User: The target is bacterial RsbS, a negative regulator of sigma-B.

Target sequence: MEGVLHAGGTPIVTITGCVIVAIRDDLDDQSVMHLQDELVEEVARRGARGVIIDISALEIVDTFAGRMIGSMAQMARMMNARTILVGMRPAVAMTLVELGMTLVGVETALNADKAMNLIVNDLPPVALAQ

Starting nanobody: QVQLVESGGGSVQAGGSLRLSCAASGYTSGIRVIAWFRQAPGKGDERVAVIYISSGDTNYADSVKGRFTISQDNAKNTVYLQMNSLKPEDTALYYCASLLEDPDGFMNLNWGQGTQVTVSS

The two are predicted to dock like this:
């Protein structure tokens, strides 16, 4: 594991040029701002092959969580990084759709290991070809 | 709430230089990052240069390192891309993007419309 940037209780992990951000139910505005600042600085300094957003700890998604996920996706797009959302529970997936969350350029995968594989090996998105 | 307008594009012979400008207006105090992207015909987007406004830190795509320089003029709310030693492969629509922190603290991505750069051999 290359390094861990930790501020405001939300860990950011960088492995093999991939930034992994874990989103938790207990994030408040201050924690979101710290996370955003850390992510912008980290990726601006080094670049990233991809950003993995792990929401496995989210049981419920409200407007705040949805905007936070959207903000992370837009930061990843600014980094020109492949963005993959992982650990999404079925109830959370339904809520994000109902909230009309427009996550342009965001893929999904089962977990961080699967997402890392997609990014590191430059594999196509999990596709309709099944 | 931020508008980005690019200028300075045009046609130039290989080996030449151009300077692009990205002028920002509106709620500019919230801008955290500005980057230059390009899209060549039949290709995806490529981020060629980025600047973090508060620190001045920059980063460049390998394809342009040593030839392109991103800079800022805070008094004019403008970011520049100086492009030297231009190659036909640099032909693309160049556009800037900003990462803006809104009053609620969330980041929003804004795009300019772009300016065409054509490099002929």
């Amino acid at each position: 594991m290359e390094g861990v940037l930790h501020a405001g209780g939300t860990p950011i992990v960088t492995i093999t040029g991939c930034v992994i951000v874990a989103i938790r139910d207990d994030l408040d505005d201050q924690s979101v701002m710290h996370l955003q600042d850390e992510l912008v600085e980290e990726v601006a300094r080094r670049g990233a092959r991809g950003v993995i957003i792990d929401i496995s700890a989210l049981e419920i998604v409200d407007t705040f969580a949805g905007r936070m996920i959207g903000s992370m996706a837009q930061m990843a797009r600014m980094m020109n990084a492949r963005t993959i959302l992982v650990g999404m529970r079925p109830a959370v997936a339904m809520t994000l759709v109902e909230l009309g969350m427009t996550l342009v350029g965001v893929e999904t995968a089962l977990n961080a290991d699967k997402a890392m594989n997609l990014i590191v090996n430059d594999l196509p998105p999990v596709a309709l070809a099944q | 709430q931020v508008q980005l307008v690019e200028s300075g594009g045009g046609s130039v012979q290989a080996g030449g230089s151009l300077r692009l400008s990205c002028a920002a207006s509106g709620y500019t105090s919230g801008i955290r990052v500005i980057a230059w992207f390009r899209q060549a015909p039949g290709k995806g987007d490529e981020r060629v240069a980025v600047i973090y406004i508060s620190s001045g830190d920059t980063n460049y795509a390998d394809s342009v390192k040593g030839r392109f320089t991103i800079s800022q003029d805070n008094a004019k709310n403008t970011v520049y891309l100086q492009m030297n030693s231009l190659k036909p492969e640099d032909t693309a629509l160049y556009y800037c993007a900003s990462l803006l922190e809104d009053p609620d603290g969330f980041m929003n991505l804004n795009w300019g419309q772009g300016t065409q750069v054509t490099v002929s051999s």

Reply: Every structure and outcome here comes from computer prediction, with nothing measured in a lab.

User: Numbering each chain sequentially, what happens when the binder takes Phe106 to Trp and Leu109 to Glu?

Reply: The pair is computed to be strongly unfavorable. In CDR3, Phe106 originally rests against target Phe64, Arg67, Met68 and Ser71, and Leu109 against target Gln74, Arg77 and Met78. The mutant cannot be placed reliably, so its contacts offer no explanation.

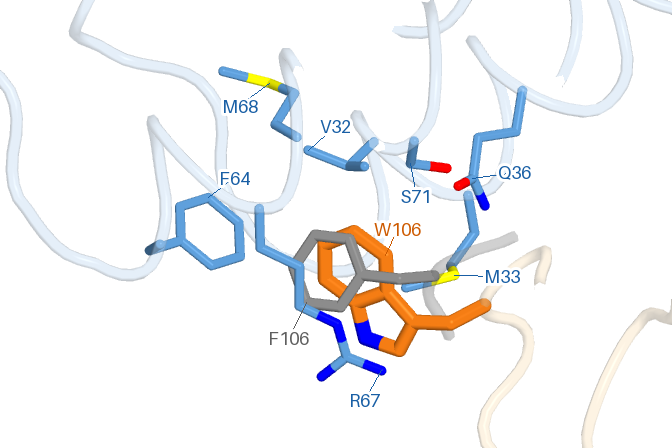
Phe106 to Trp near target Phe64, Arg67 and Met68, with the old side chain gray, the new orange and target residues blue. In every panel, a dashed line is a polar contact in that particular model; the discussion ignores those that don't recur across predictions.

User: What about Ala35 to Val with Phe106 to Met?

Reply: This too is computed to be strongly unfavorable. Ala35 in CDR1 originally touches target Met78. Valine might crowd that spot, or methionine might replace the ring poorly, but no dependable pose emerges.

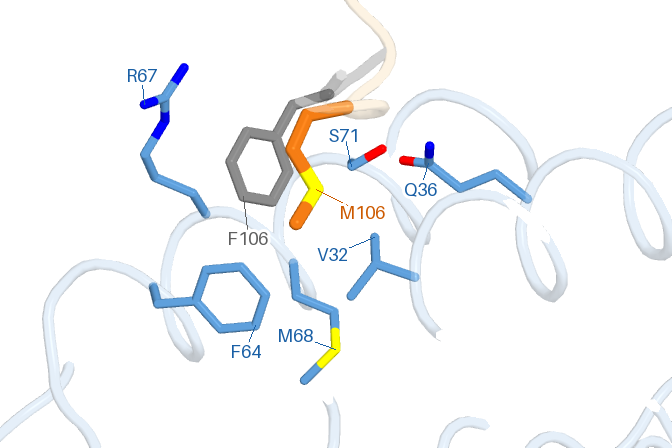
Phe106 to Met, overlaid on the earlier pose, near target Phe64 and Met68.

User: Tyr52 to Leu and Ala97 to Pro?

Reply: Computed to be favorable, this design becomes the running best. CDR2 position 52 shifts from target Val40 and Glu41 to Ala44. In CDR3, proline keeps alanine's contact with target Met78, and Leu99 gains target Gln74. Either mutation could be responsible.

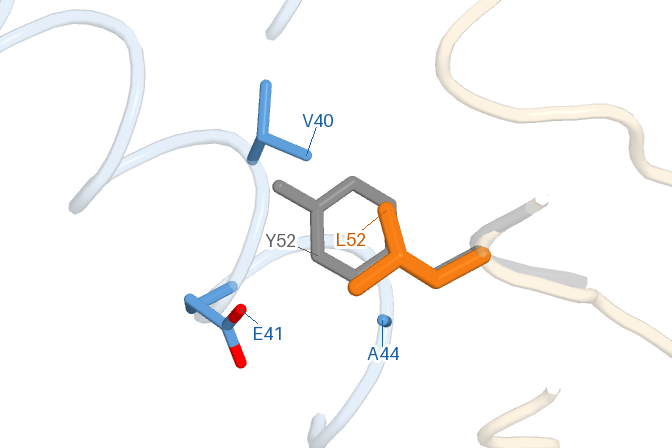
Tyr52 to Leu beside target Val40, Glu41 and Ala44.

User: On that design, Arg32 to Lys and Leu99 to Tyr?

Reply: The result is computed to be highly unfavorable. CDR1 position 32 keeps its salt bridge to target Asp37 but leaves Val40. Tyr99 hydrogen-bonds to target Ser71 while giving up Gln74 and Met78, and binder Pro97, Phe106 and Met107 also lose packing. The larger ring may unsettle CDR3.

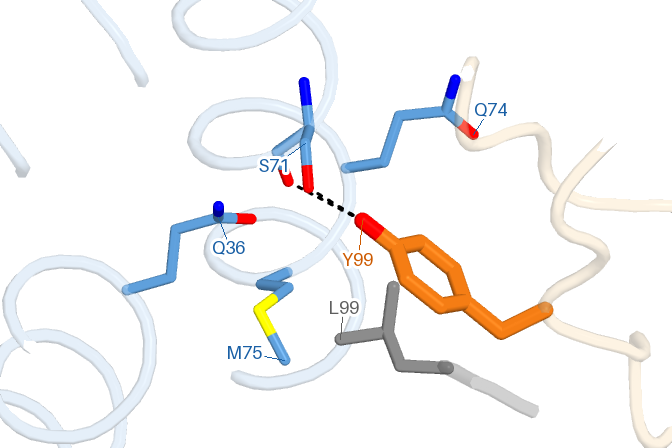
Leu99 to Tyr near target Ser71 and Met75, with the old binder overlaid on the new pose.

User: Asp57 to Ile and Met107 to Phe?

Reply: These are computed to be favorable, and both carry forward. In CDR2, Asp57 only grazes target Arg45, whereas isoleucine packs against target Ala44. In CDR3, Phe107 retains methionine's contacts with target Gln36, Val40 and Met75 and adds packing against Ser71. Fuller nonpolar coverage may help, as may new links from binder Asp45 to target Arg77 and binder Ser55 to target Glu41.

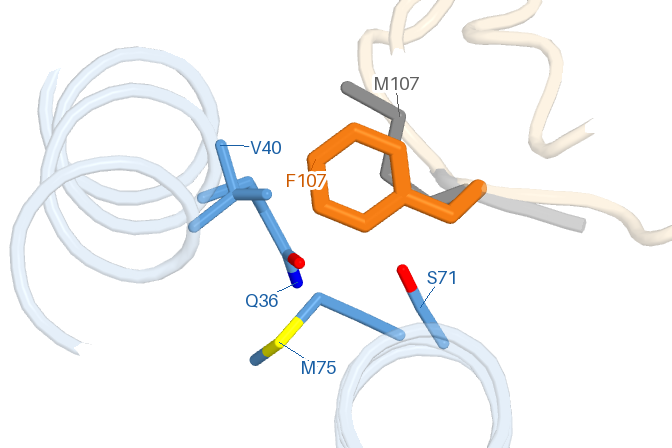
Met107 to Phe among target Gln36, Val40, Ser71 and Met75.

User: Ile57 to Met, Asp104 to Gly and Leu109 to Ile?

Reply: Together they are computed to be strongly unfavorable. Met57 adds contact with target Arg45, and Ile109 with target Arg77, but Gly104 in CDR3 forfeits a salt bridge to target Arg67. That loss, or a floppier loop, may outweigh the added packing.

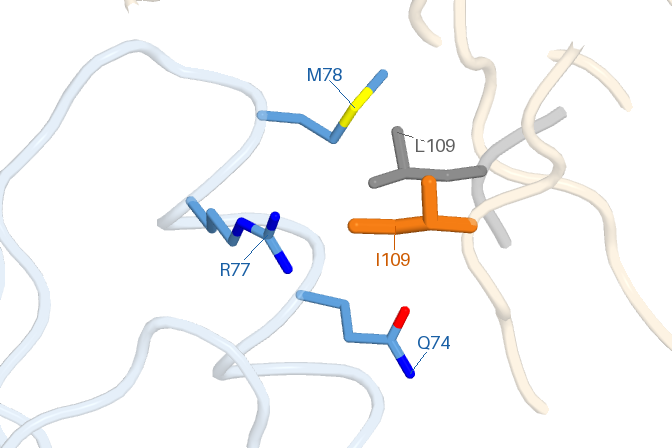
Leu109 to Ile beside target Gln74, Arg77 and Met78.

User: Gly30 to Ser, Arg32 to Lys and Pro97 back to Ala?

Reply: This combination is computed to be favorable and becomes the running best. The contacts do not explain why: CDR1 position 30 still has no lasting partner, position 32 still pairs with target Asp37, and position 97 still touches target Met78.

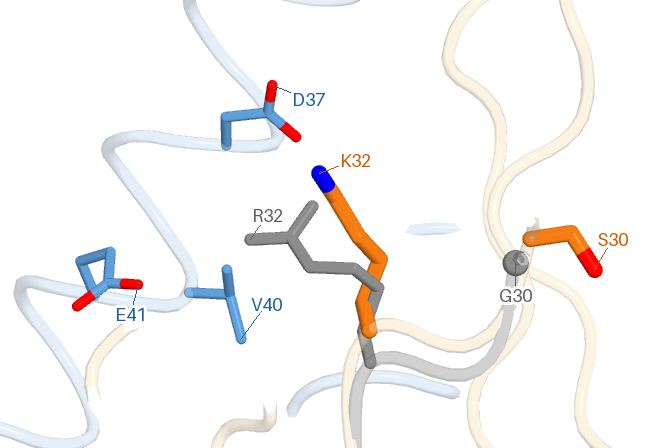
Arg32 to Lys and Gly30 to Ser, with target Asp37, Val40 and Glu41.

User: Ser54 to Arg and Thr58 to Ile?

Reply: The effect is computed to be roughly neutral, so neither CDR2 mutation is kept. Before and after, position 54 merely brushes target Glu41 and position 58 makes no persistent contact.

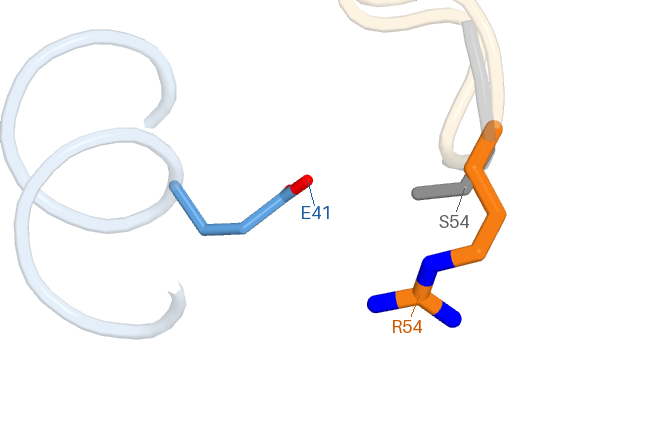
Ser54 to Arg near target Glu41.

User: Ala35 to Leu and Gly105 to Tyr?

Reply: That design is computed to be very unfavorable. In the running best, Ala35 meets target Met78, and Gly105 in CDR3 skims target Val32, Met33, Gln36 and Ser71. Either site may lack room, though the mutant's placement is too uncertain to tell.

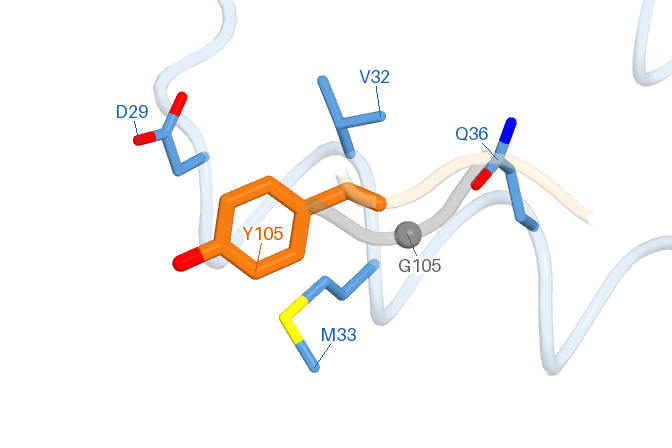
Gly105 to Tyr near target Val32, Met33 and Gln36.

User: Asp104 to Gly, Gly105 to Arg and Phe107 to Leu?

Reply: They are computed to be unfavorable. Arg105 finds room against target Asp29 and Met33, but Gly104 drops the bridge to target Arg67, and the smaller Leu107 no longer reaches target Val40 or Met75. Those losses plausibly dominate.

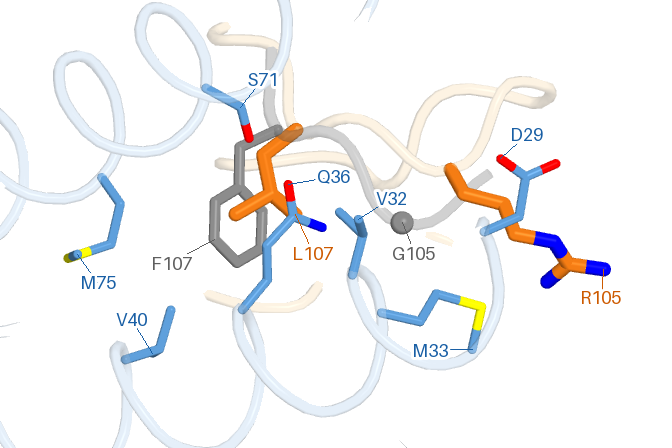
Phe107 to Leu and Gly105 to Arg, with target Asp29, Met33, Gln36 and Met75.

User: Leu99 to Val and Leu109 to Ala?

Reply: Shortening both is computed to be strongly unfavorable. Val99 keeps target Met78 but loses Gln74 and Met75. Ala109 retains only its backbone hydrogen bond to target Gln74. Leucine's reach seems useful for covering this helix.

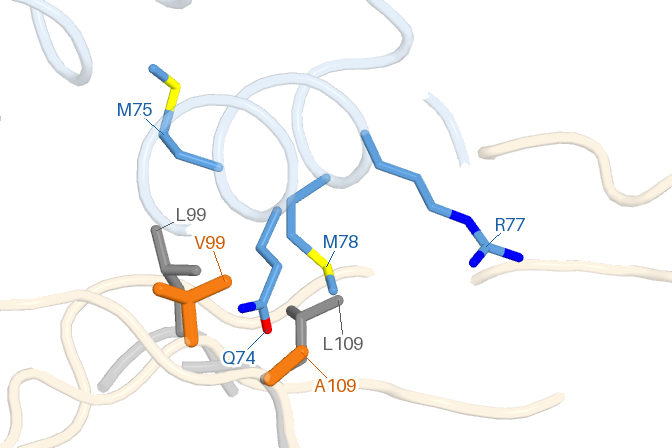
Leu99 to Val and Leu109 to Ala beside target Gln74, Met75 and Met78.

User: Asn59 to Val and Glu101 to Lys?

Reply: Against the running best, this is computed to be unfavorable. Lys101 in CDR3 turns a repulsion with target Asp37 into a salt bridge, but binder Lys32 loses its own bridge there, so little may be gained. Meanwhile, Val59 in CDR2 cannot make asparagine's hydrogen bond to the backbone of target Ala44.

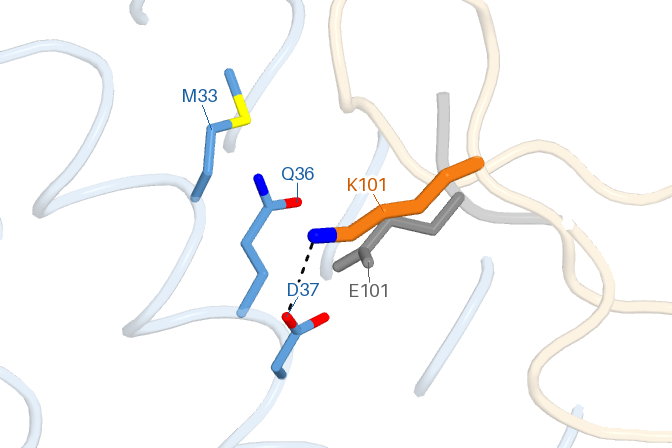
Glu101 to Lys near target Met33, Gln36 and Asp37.

User: Ser98 to Thr and Phe106 to Leu?

Reply: The pair is computed to be unfavorable. CDR3 position 98 hardly reaches target Met78 either way. Leu106 keeps most of the ring's partners but loses target Val32, and binder Ser55 and Asn59 lose their hydrogen bonds, suggesting a shifted fit.

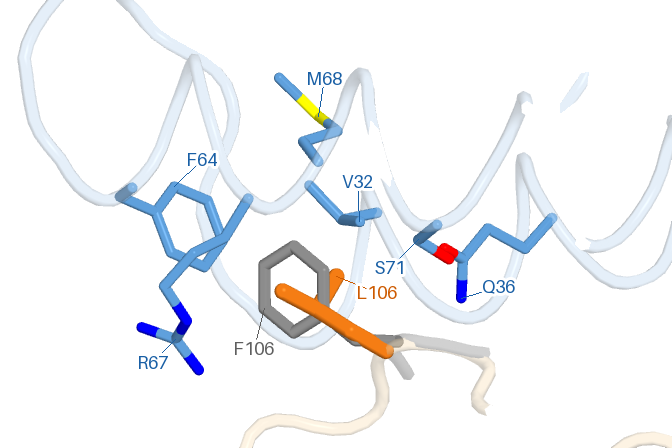
Phe106 to Leu among target Val32, Phe64, Arg67 and Met68.

User: Leu52 back to Tyr, with Gly105 to Asp?

Reply: This is computed to be highly unfavorable. Leu52 lies against target Glu41, Ala44 and Met79, while the mutant has no trustworthy pose. Because the starting design accommodates Tyr52, suspicion falls on placing Asp105 near target Asp29, but neither mutation is isolated.

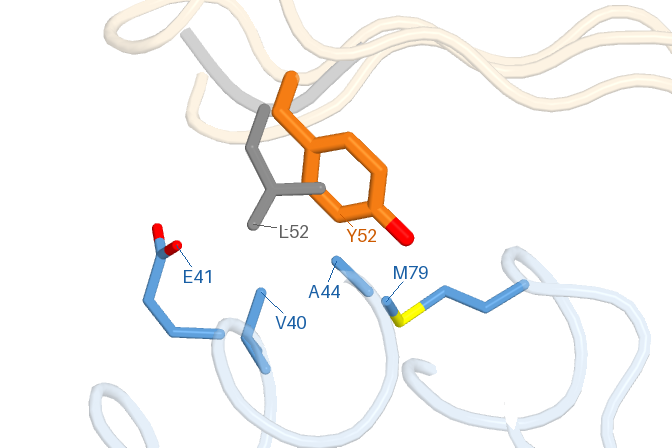
Leu52 to Tyr near target Glu41, Ala44 and Met79.

User: Ile57 back to Asp, with Phe107 to Ile?

Reply: These mutations are computed to be unfavorable. Asp57 abandons target Ala44 and Arg45. Ile107 keeps most of the ring's contacts but stops packing against target Ser71. Binder Leu52 also loses packing, so a looser CDR2 may contribute.

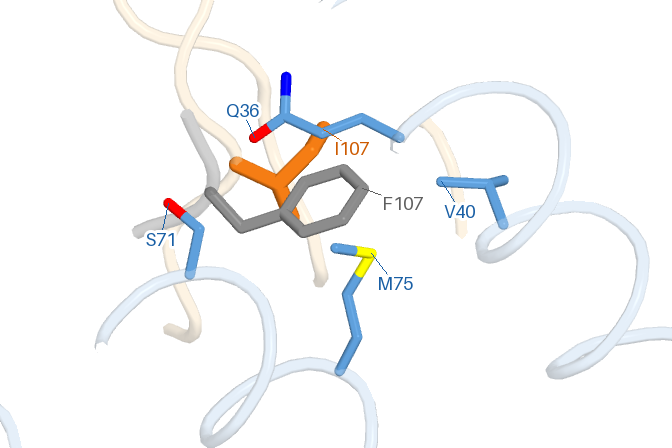
Phe107 to Ile among target Gln36, Val40, Ser71 and Met75.

User: Which design is best overall?

Reply: The one carrying Gly30 to Ser, Arg32 to Lys, Tyr52 to Leu, Asp57 to Ile and Met107 to Phe. Relative to the start, it is computed to be strongly favorable.

Final sequence: QVQLVESGGGSVQAGGSLRLSCAASGYTSSIKVIAWFRQAPGKGDERVAVILISSGITNYADSVKGRFTISQDNAKNTVYLQMNSLKPEDTALYYCASLLEDPDGFFNLNWGQGTQVTVSS

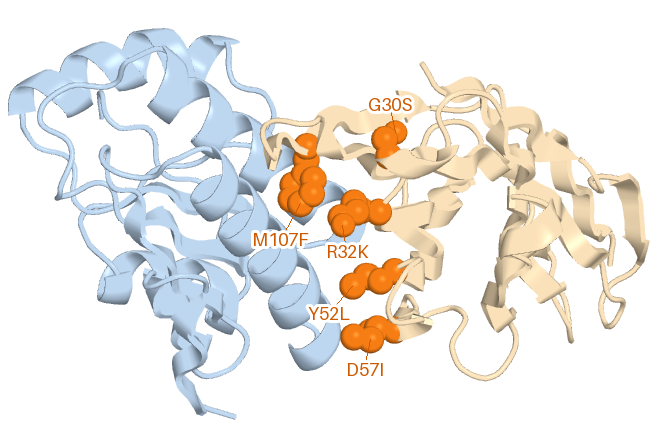
The final complex, with the target pale blue, the binder pale orange and side chains that differ from the start as orange spheres.

User: What does this target want from a binder?

Reply: The predictions favor nonpolar coverage of its helices: Phe106 against target Val32, Phe64 and Met68, Phe107 against target Val40 and Met75, and Leu99, Leu109 and a small Ala35 around target Met78. Aliphatic Leu52 and Ile57 cover target Ala44.

Around that core, they favor a positive residue at binder position 32 for target Asp37, aspartates at binder 102 and 104 for target Arg67, and a hydrogen-bond donor at binder 59.

They disfavor designs that replace Phe106, shorten Leu99 and Leu109, enlarge Ala35, Leu99 or Gly105, or remove Asp104. Since the mutations always come in groups, each single-position preference remains an inference.